Biochemist: The target is a stress-response A/B barrel domain-containing protein from leotiomyceta.

Target sequence: MTVVHIVLFKFRPDVDESHRKTFVKELKALKSLSCVKDQRLVVGGPSITDPIERSKGYQIALLSFHQDPAALAEYQASSEHHRQVTV

Starting antibody Fv: VH: EVQLVESGGVLVKPGGSLKLSCAASGFTDNNFYMSWVRQTPEKRLEWVATINSDGSKTYYTDDVKGRFTVSRDNARNNLFLQMSHLRSEDTGIYYCSRHTYLGAFEFWGRGTTLTVSS VL: DIQMTQSPTSLSVSVGETVTITCRISENKRTLIAWYQQKEGKSPQLLVYANDLLADGVPSRFSGSGSGTQYSLKINSLQSEDFGNYYCQHSKNNLSTFGGGTKVEIK

Folding the sequences together gives this model.
Amino acid sequence: MTVVHIVLFKFRPDVDESHRKTFVKELKALKSLSCVKDQRLVVGGPSITDPIERSKGYQIALLSFHQDPAALAEYQASSEHHRQVTV
Amino acid sequence: EVQLVESGGVLVKPGGSLKLSCAASGFTDNNFYMSWVRQTPEKRLEWVATINSDGSKTYYTDDVKGRFTVSRDNARNNLFLQMSHLRSEDTGIYYCSRHTYLGAFEFWGRGTTLTVSS
Amino acid sequence: DIQMTQSPTSLSVSVGETVTITCRISENKRTLIAWYQQKEGKSPQLLVYANDLLADGVPSRFSGSGSGTQYSLKINSLQSEDFGNYYCQHSKNNLSTFGGGTKVEIK
Repeated sequence: MTVVHIVLFKFRPDVDESHRKTFVKELKALKSLSCVKDQRLVVGGPSITDPIERSKGYQIALLSFHQDPAALAEYQASSEHHRQVTV
Repeated sequence: EVQLVESGGVLVKPGGSLKLSCAASGFTDNNFYMSWVRQTPEKRLEWVATINSDGSKTYYTDDVKGRFTVSRDNARNNLFLQMSHLRSEDTGIYYCSRHTYLGAFEFWGRGTTLTVSS
Repeated sequence: DIQMTQSPTSLSVSVGETVTITCRISENKRTLIAWYQQKEGKSPQLLVYANDLLADGVPSRFSGSGSGTQYSLKINSLQSEDFGNYYCQHSKNNLSTFGGGTKVEIK
């Protein structure tokens, strides 16, 4: 049973544009993990929601597909961000 | 400029204890993982330990579990490696490193040399 | 427990040549590989991570590729400052393993 995983991100206010771009680039690279089904991982953003408060200020979305709950657990352990730029 | 400076490496007898330090500078925050990596006399690189940004999670290679403890003092921008029950195979150059967002070793210190010998 | 086999162990090449270094992993699964350069008497430096992402300040003559069990670092038009040792690295669940290294030396 395929599991769909959705994550919304807000950057900390002190994160500059260079670090924001690097974070998005690294999120996209996660599709290469074997626990991502068929390399199906999509990163969307920046948000075009206006006013942004309608989506609680979230700026970036990640959508990923996993074969089963065990694959999702492996993904979450492997995708831990070693430099935290989001709230 | 980001700088990492390790210290504390000396000659120690087998079974001994030692604490290594890594002084970090040029960082604007402490929201990053750090690691210890050692290089053997044969030039092999071996990952030793990793600690998360607030110090609540630690990870060790199997060879050092129960003997080494990684810790950090974010107020002083220091990383530590407490070592005990040292063996000759622990001999090498010890580097500290700061991770990229996905855990690659982005910045490396200059290293400190530990020799474990009678 | 992932074993990594890095090849070749050494290369003797001239400036301007193209070099390819290969890292094979024991698991038949896609993963994220990093590559490091170490010059004599210096600390390692990150070149490429997440298979093909170039680290800041690294010249574009370096590139990474690969999938499954085989990953490569390529140096196009090698320069005199590129001689040294190269290491691949794999991480899974915050546990890391390095390849055995490749020495790239002047012919």

Structural biologist: Every structure and binding outcome here is predicted; none is measured.

Biochemist: Numbering each chain sequentially, what happens to binding with heavy F32Y+Y33W?

Structural biologist: Heavy F32 rests against target R83, while heavy Y33 contacts and hydrogen-bonds to target E80 and H82. Binding probably stays about level, so the start remains our reference. Heavy Y32 only grazes target Q84, and heavy W33 lies against target E80 and H81. The new rings seem to be adequate substitutes.

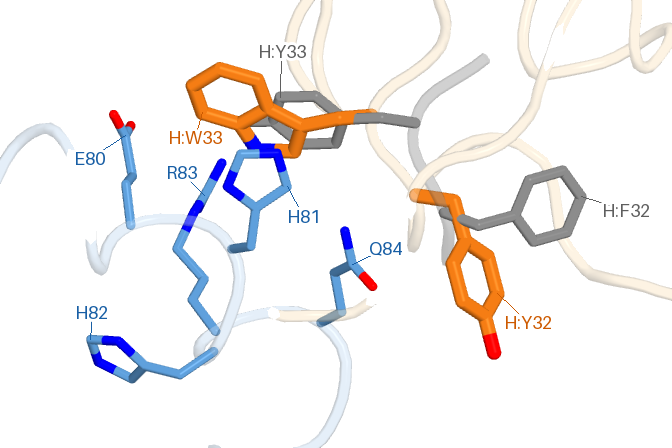
Heavy F32Y+Y33W near target E80, H81, H82, R83 and Q84, with old side chains gray, new ones orange and target residues blue. Here and below, any dashes link polar atoms that lie close in one sampled model; the text follows the consensus of the predictions, so the two can differ.

Biochemist: How does predicted affinity respond to heavy F32W alone, enlarging the ring beside target R83?

Structural biologist: It holds roughly steady, and the reference stays. Tryptophan just brushes target Q84, suggesting that the R83 contact is dispensable.

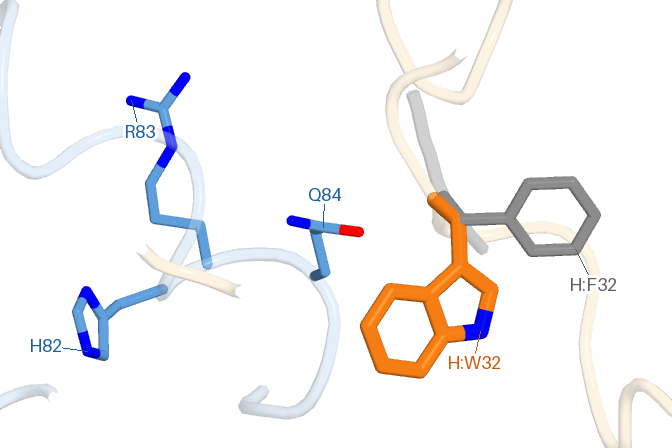
Heavy F32W beside target H82, R83 and Q84.

Biochemist: Is binding diminished when heavy F32I replaces that same ring?

Structural biologist: Yes, it is predicted to be diminished. The model cannot place this design reliably, so contacts offer no explanation. Perhaps a flat ring supports the first heavy loop better than branched isoleucine does.

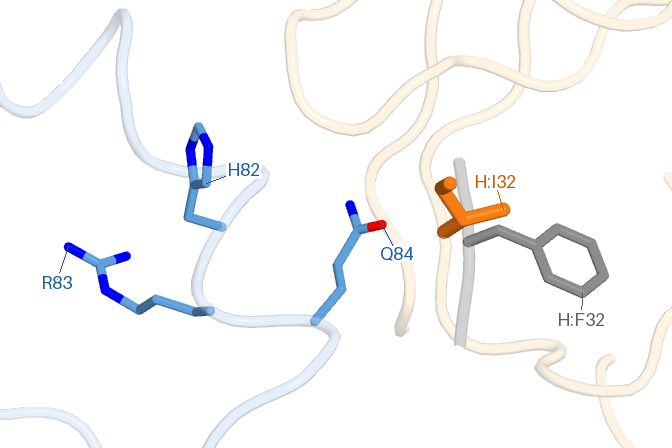
Heavy F32I with target H82, R83 and Q84.

Biochemist: Is binding enhanced by heavy Y33R + light L32V+L54G?

Structural biologist: Heavy Y33 engages target E80 and H82, light L32 touches target L33, and light L54 skims target K25. With these changes, predicted binding is greatly diminished. No dependable pose emerges. Lost hydrophobic packing or a more flexible loop could be responsible, but no change can be singled out.

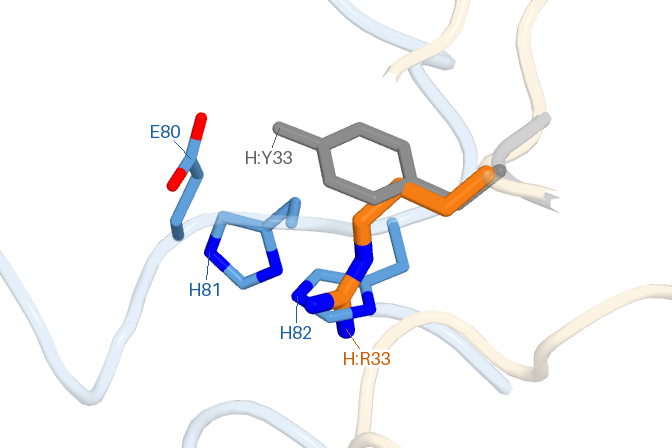
Heavy Y33R overlaid on the reference pose, near target E80, H81 and H82.

Biochemist: What happens to binding with heavy H99Q+Y101F + light N93Y?

Structural biologist: Heavy H99 hydrogen-bonds to target H82, and heavy Y101 sits among target H19, T22, E26, R83 and V85. Light N93 hardly reaches target E74, A77 and S78. Binding probably improves, and this design becomes the reference.

Heavy F101 nestles among the target's helical residues H19, T22, F23, E26, H81, H82 and V85, keeping a backbone hydrogen bond to E26. Heavy Q99 grazes target H81, while light Y93 covers target E74 and A77 and hydrogen-bonds to E74. Nearby, heavy T28 and D29 gain hydrogen bonds to target D16. Better-seated rings may explain the gain, though the credit belongs to the set.

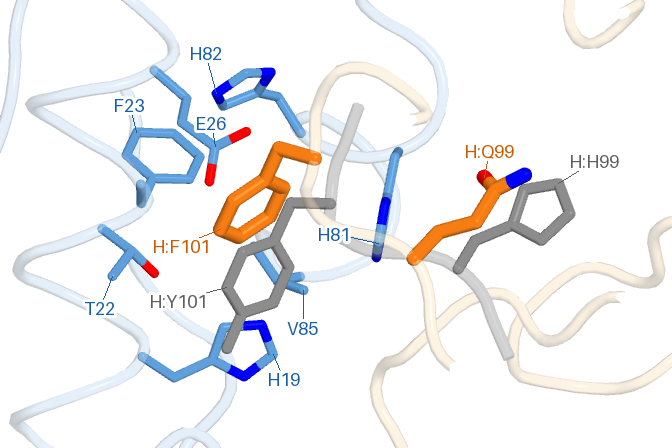
Heavy H99Q+Y101F among target H19, T22, F23, E26, H81, H82 and V85.

Biochemist: How does predicted affinity move with heavy T28P+Y59F + light Y93R?

Structural biologist: The old residues hydrogen-bond to target D16, E80 and E74, respectively. Predicted affinity falls. The pose shifts, and although light R93 forms a salt bridge with target E74, neither new heavy residue keeps a steady contact. Proline and phenylalanine lack hydroxyls to offer the target's carboxylates, a loss the bridge may not repay.

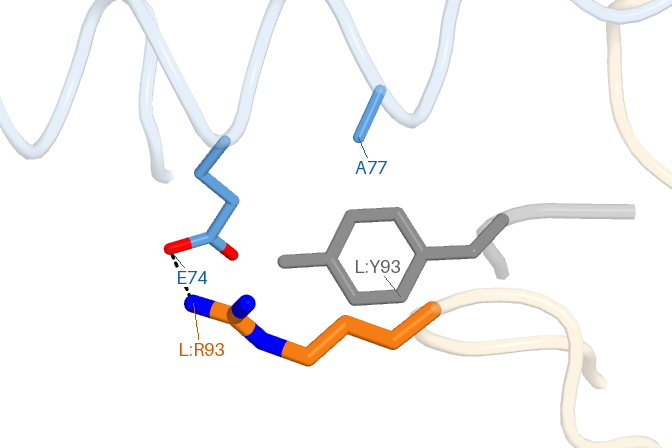
Light Y93R beside target E74 and A77.

Biochemist: Is binding diminished with heavy S53T+Y59H+F101Q?

Structural biologist: Heavy S53 and Y59 hydrogen-bond to target Q84 and E80, respectively, and heavy F101 fills the pocket between the helices. Yes, modelled binding is diminished. Heavy T53 merely leans on target Q84, and heavy H59 has no lasting partner. Heavy Q101 keeps the backbone bond but packs only against target F23. Losing the ring is a plausible cost, alongside the missing hydrogen bonds.

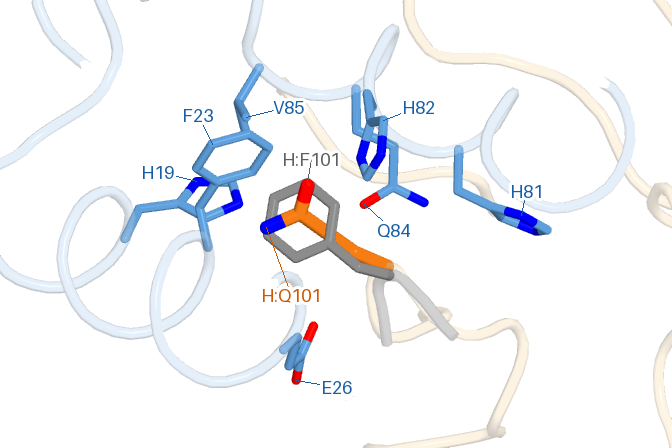
Heavy F101Q with target H19, F23, E26, H81, H82 and V85.

Biochemist: Is binding enhanced by light N94H?

Structural biologist: Light N94, in the third light loop, hydrogen-bonds to target E80. With histidine, binding is expected to be sharply diminished. The new ring scarcely reaches target A77, and the heavy chain's bonds to target D16 disappear. Its bulk may disturb how the antibody sits, which could matter more than the lost E80 bond.

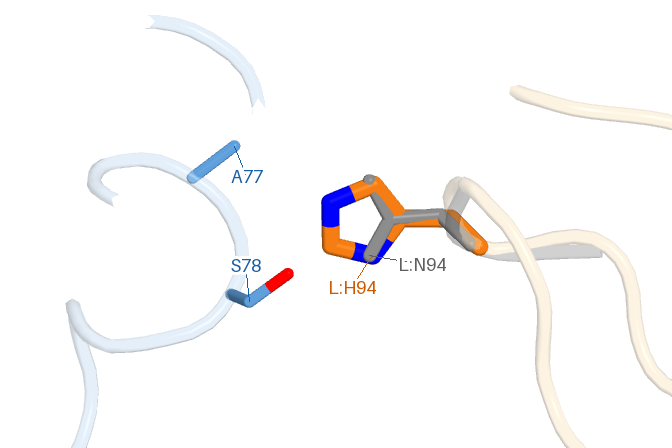
Light N94H near target A77 and S78, with the reference overlaid on the new pose.

Biochemist: What happens to binding when the antibody carries heavy Y33N?

Structural biologist: In this reference, heavy Y33 lies against target E80, H81 and Q84, hydrogen-bonding to E80. Binding probably deteriorates severely. Asparagine only brushes target E80, the pose moves, and the bonds to target D16 go. A short polar side chain apparently cannot span the surface that the ring covers.

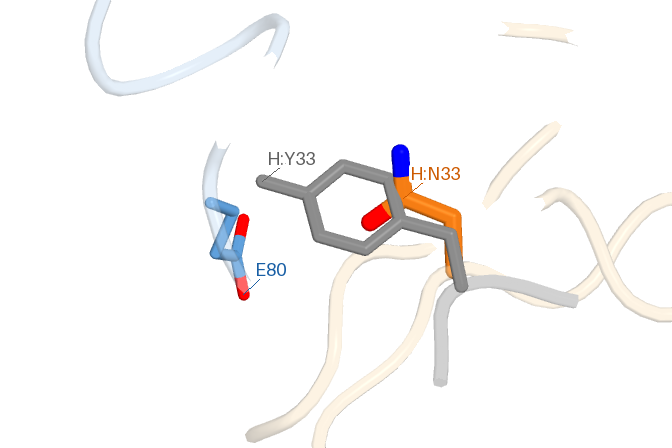
Heavy Y33N near target E80, with the reference overlaid on the new pose.

Biochemist: Describe the effect of heavy F32Q + light L54Y on predicted affinity.

Structural biologist: Heavy F32 now rests on target H19, while light L54 skims target K25. Predicted affinity falls steeply. Heavy Q32 meets target Q84 instead, light Y54 finds no stable contact, and the bonds to target D16 are lost. This fits a preference for a ring at heavy 32, although the light change may contribute.

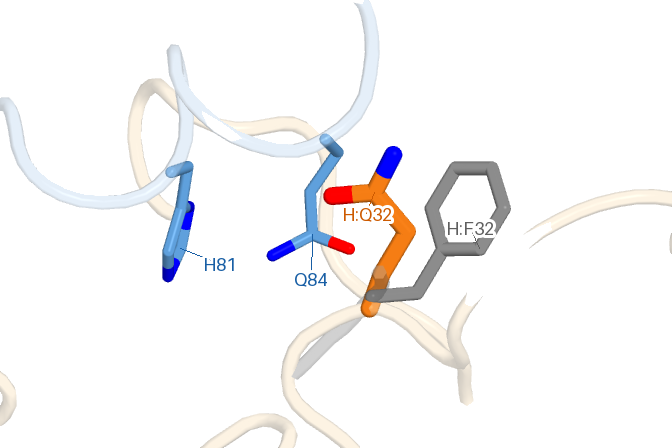
Heavy F32Q near target H81 and Q84, with the reference overlaid on the new pose.

Biochemist: Is binding diminished by heavy F101S, which replaces the ring between the target's helices?

Structural biologist: Yes, greatly diminished in the prediction. In a shifted pose, serine hydrogen-bonds to target E26 and touches H81 and H82, but gives up target H19, T22, F23 and V85. Since this change comes alone, it argues that filling the pocket matters more than offering a polar side chain.

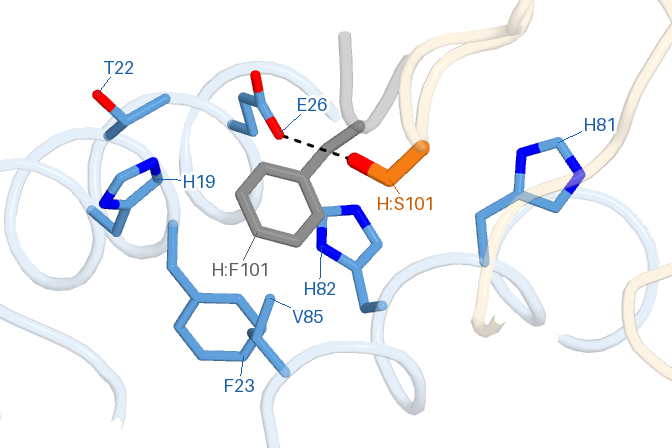
Heavy F101S among target H19, T22, F23, E26, H81, H82 and V85.

Biochemist: Is binding enhanced by heavy D29N + light N51E?

Structural biologist: Heavy D29 hydrogen-bonds to target H19 and the backbone of target D16, close to that residue's negative charge. Light N51 grazes target S32. No, predicted binding is much diminished. The pose is too uncertain for contacts to explain why. Removing a possible charge repulsion does not suffice here, and either change could be at fault.

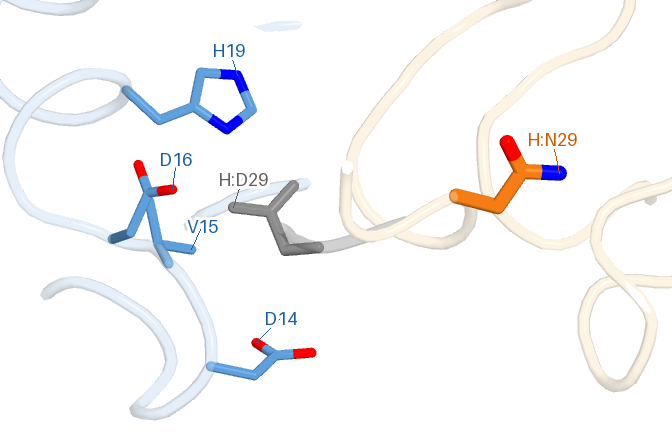
Heavy D29N overlaid on the reference pose, near target D14, V15, D16 and H19.

Biochemist: What happens to binding with heavy Y33W+F101S, changing both the ring on target E80, H81 and Q84 and the ring in the pocket?

Structural biologist: Binding probably deteriorates. The pose shifts, with heavy W33 against target E80 and H81. Heavy S101 hydrogen-bonds to target E26 and H81 but leaves much of the pocket untouched. The drop is milder than with serine alone, so tryptophan may partly compensate.

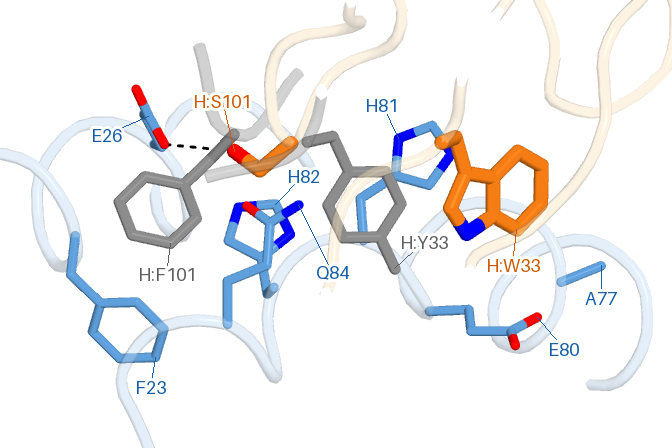
Heavy Y33W+F101S with target F23, E26, E80, H81, H82 and Q84.

Biochemist: How does predicted affinity respond to heavy Y33W alone, replacing the tyrosine that hydrogen-bonds to target E80?

Structural biologist: Predicted affinity rises, making this the new reference. Tryptophan stays against target E80 and H81 and hydrogen-bonds to target Q84. Its broad ring and NH donor plausibly suit this helix surface. Light N94 loses its bond to target E80, so that bond seems inessential. The earlier level result with heavy W33 involves a different background and an accompanying change, suggesting that context matters.

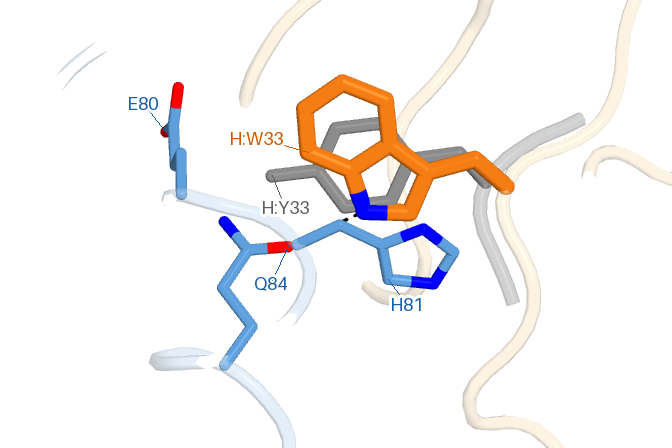
Heavy Y33W beside target E80, H81 and Q84.

Biochemist: Is binding diminished with heavy D29F+F32Y?

Structural biologist: Both old residues touch target H19, and heavy D29 hydrogen-bonds to it and to the backbone of target D16. No, predicted binding is enhanced, and both changes join the reference.

Heavy F29 makes no persistent target contact. Heavy Y32 keeps target H19 and also reaches target D16, hydrogen-bonding to it, while heavy T28 and N31 gain bonds there too. The added hydroxyl may help secure the loop against this acidic residue, but the two changes cannot be separated.

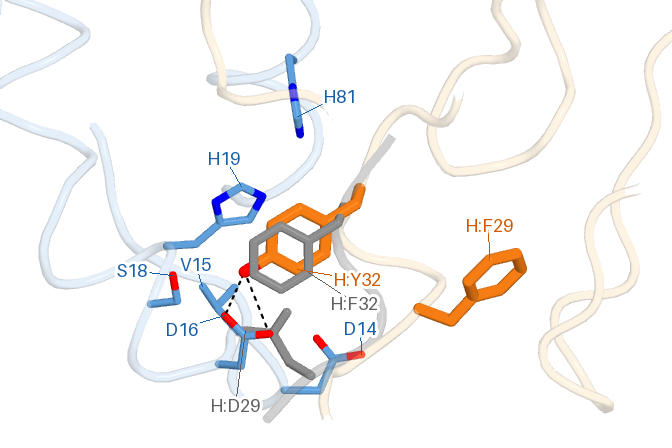
Heavy D29F+F32Y near target D14, V15, D16, S18 and H19.

Biochemist: Which design is best overall?

Structural biologist: This last one, carrying heavy D29F+F32Y+Y33W+H99Q+Y101F + light N93Y. Its predicted binding is far better than the start's, and its interface is modelled with confidence.

Final sequence: VH: EVQLVESGGVLVKPGGSLKLSCAASGFTFNNYWMSWVRQTPEKRLEWVATINSDGSKTYYTDDVKGRFTVSRDNARNNLFLQMSHLRSEDTGIYYCSRQTFLGAFEFWGRGTTLTVSS VL: DIQMTQSPTSLSVSVGETVTITCRISENKRTLIAWYQQKEGKSPQLLVYANDLLADGVPSRFSGSGSGTQYSLKINSLQSEDFGNYYCQHSKYNLSTFGGGTKVEIK

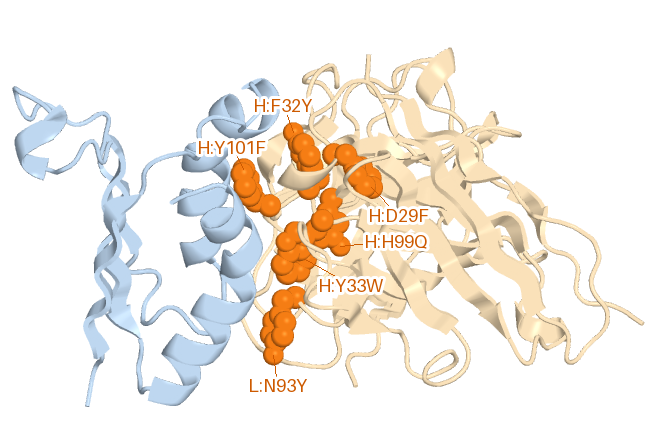
The whole final complex, with the target pale blue, the antibody pale orange and side chains that differ from the start as orange spheres.

Biochemist: What does this target want from a binder?

Structural biologist: The predictions favor aromatic rings against its helices: phenylalanine at heavy 101 in the pocket, tryptophan at heavy 33 on target E80 and H81, and a ring at heavy 32 on target H19, where tyrosine can also bond to target D16.

Around these, the best model has polar partners, with heavy N52, S53, D54 and K57 engaging target E80 and Q84, and light Y49 hydrogen-bonding to target E26. Heavy L102 and light L32 supply hydrophobic contact with target L30 and L33, light R30 holds the backbone of the target loop around S34, and light Y93 covers target A77 and S78.

The predictions argue against small polar residues at heavy 33 or 101, isoleucine at heavy 32 and histidine at light 94. They favor keeping the aromatic packing and adding hydrogen bonds around it.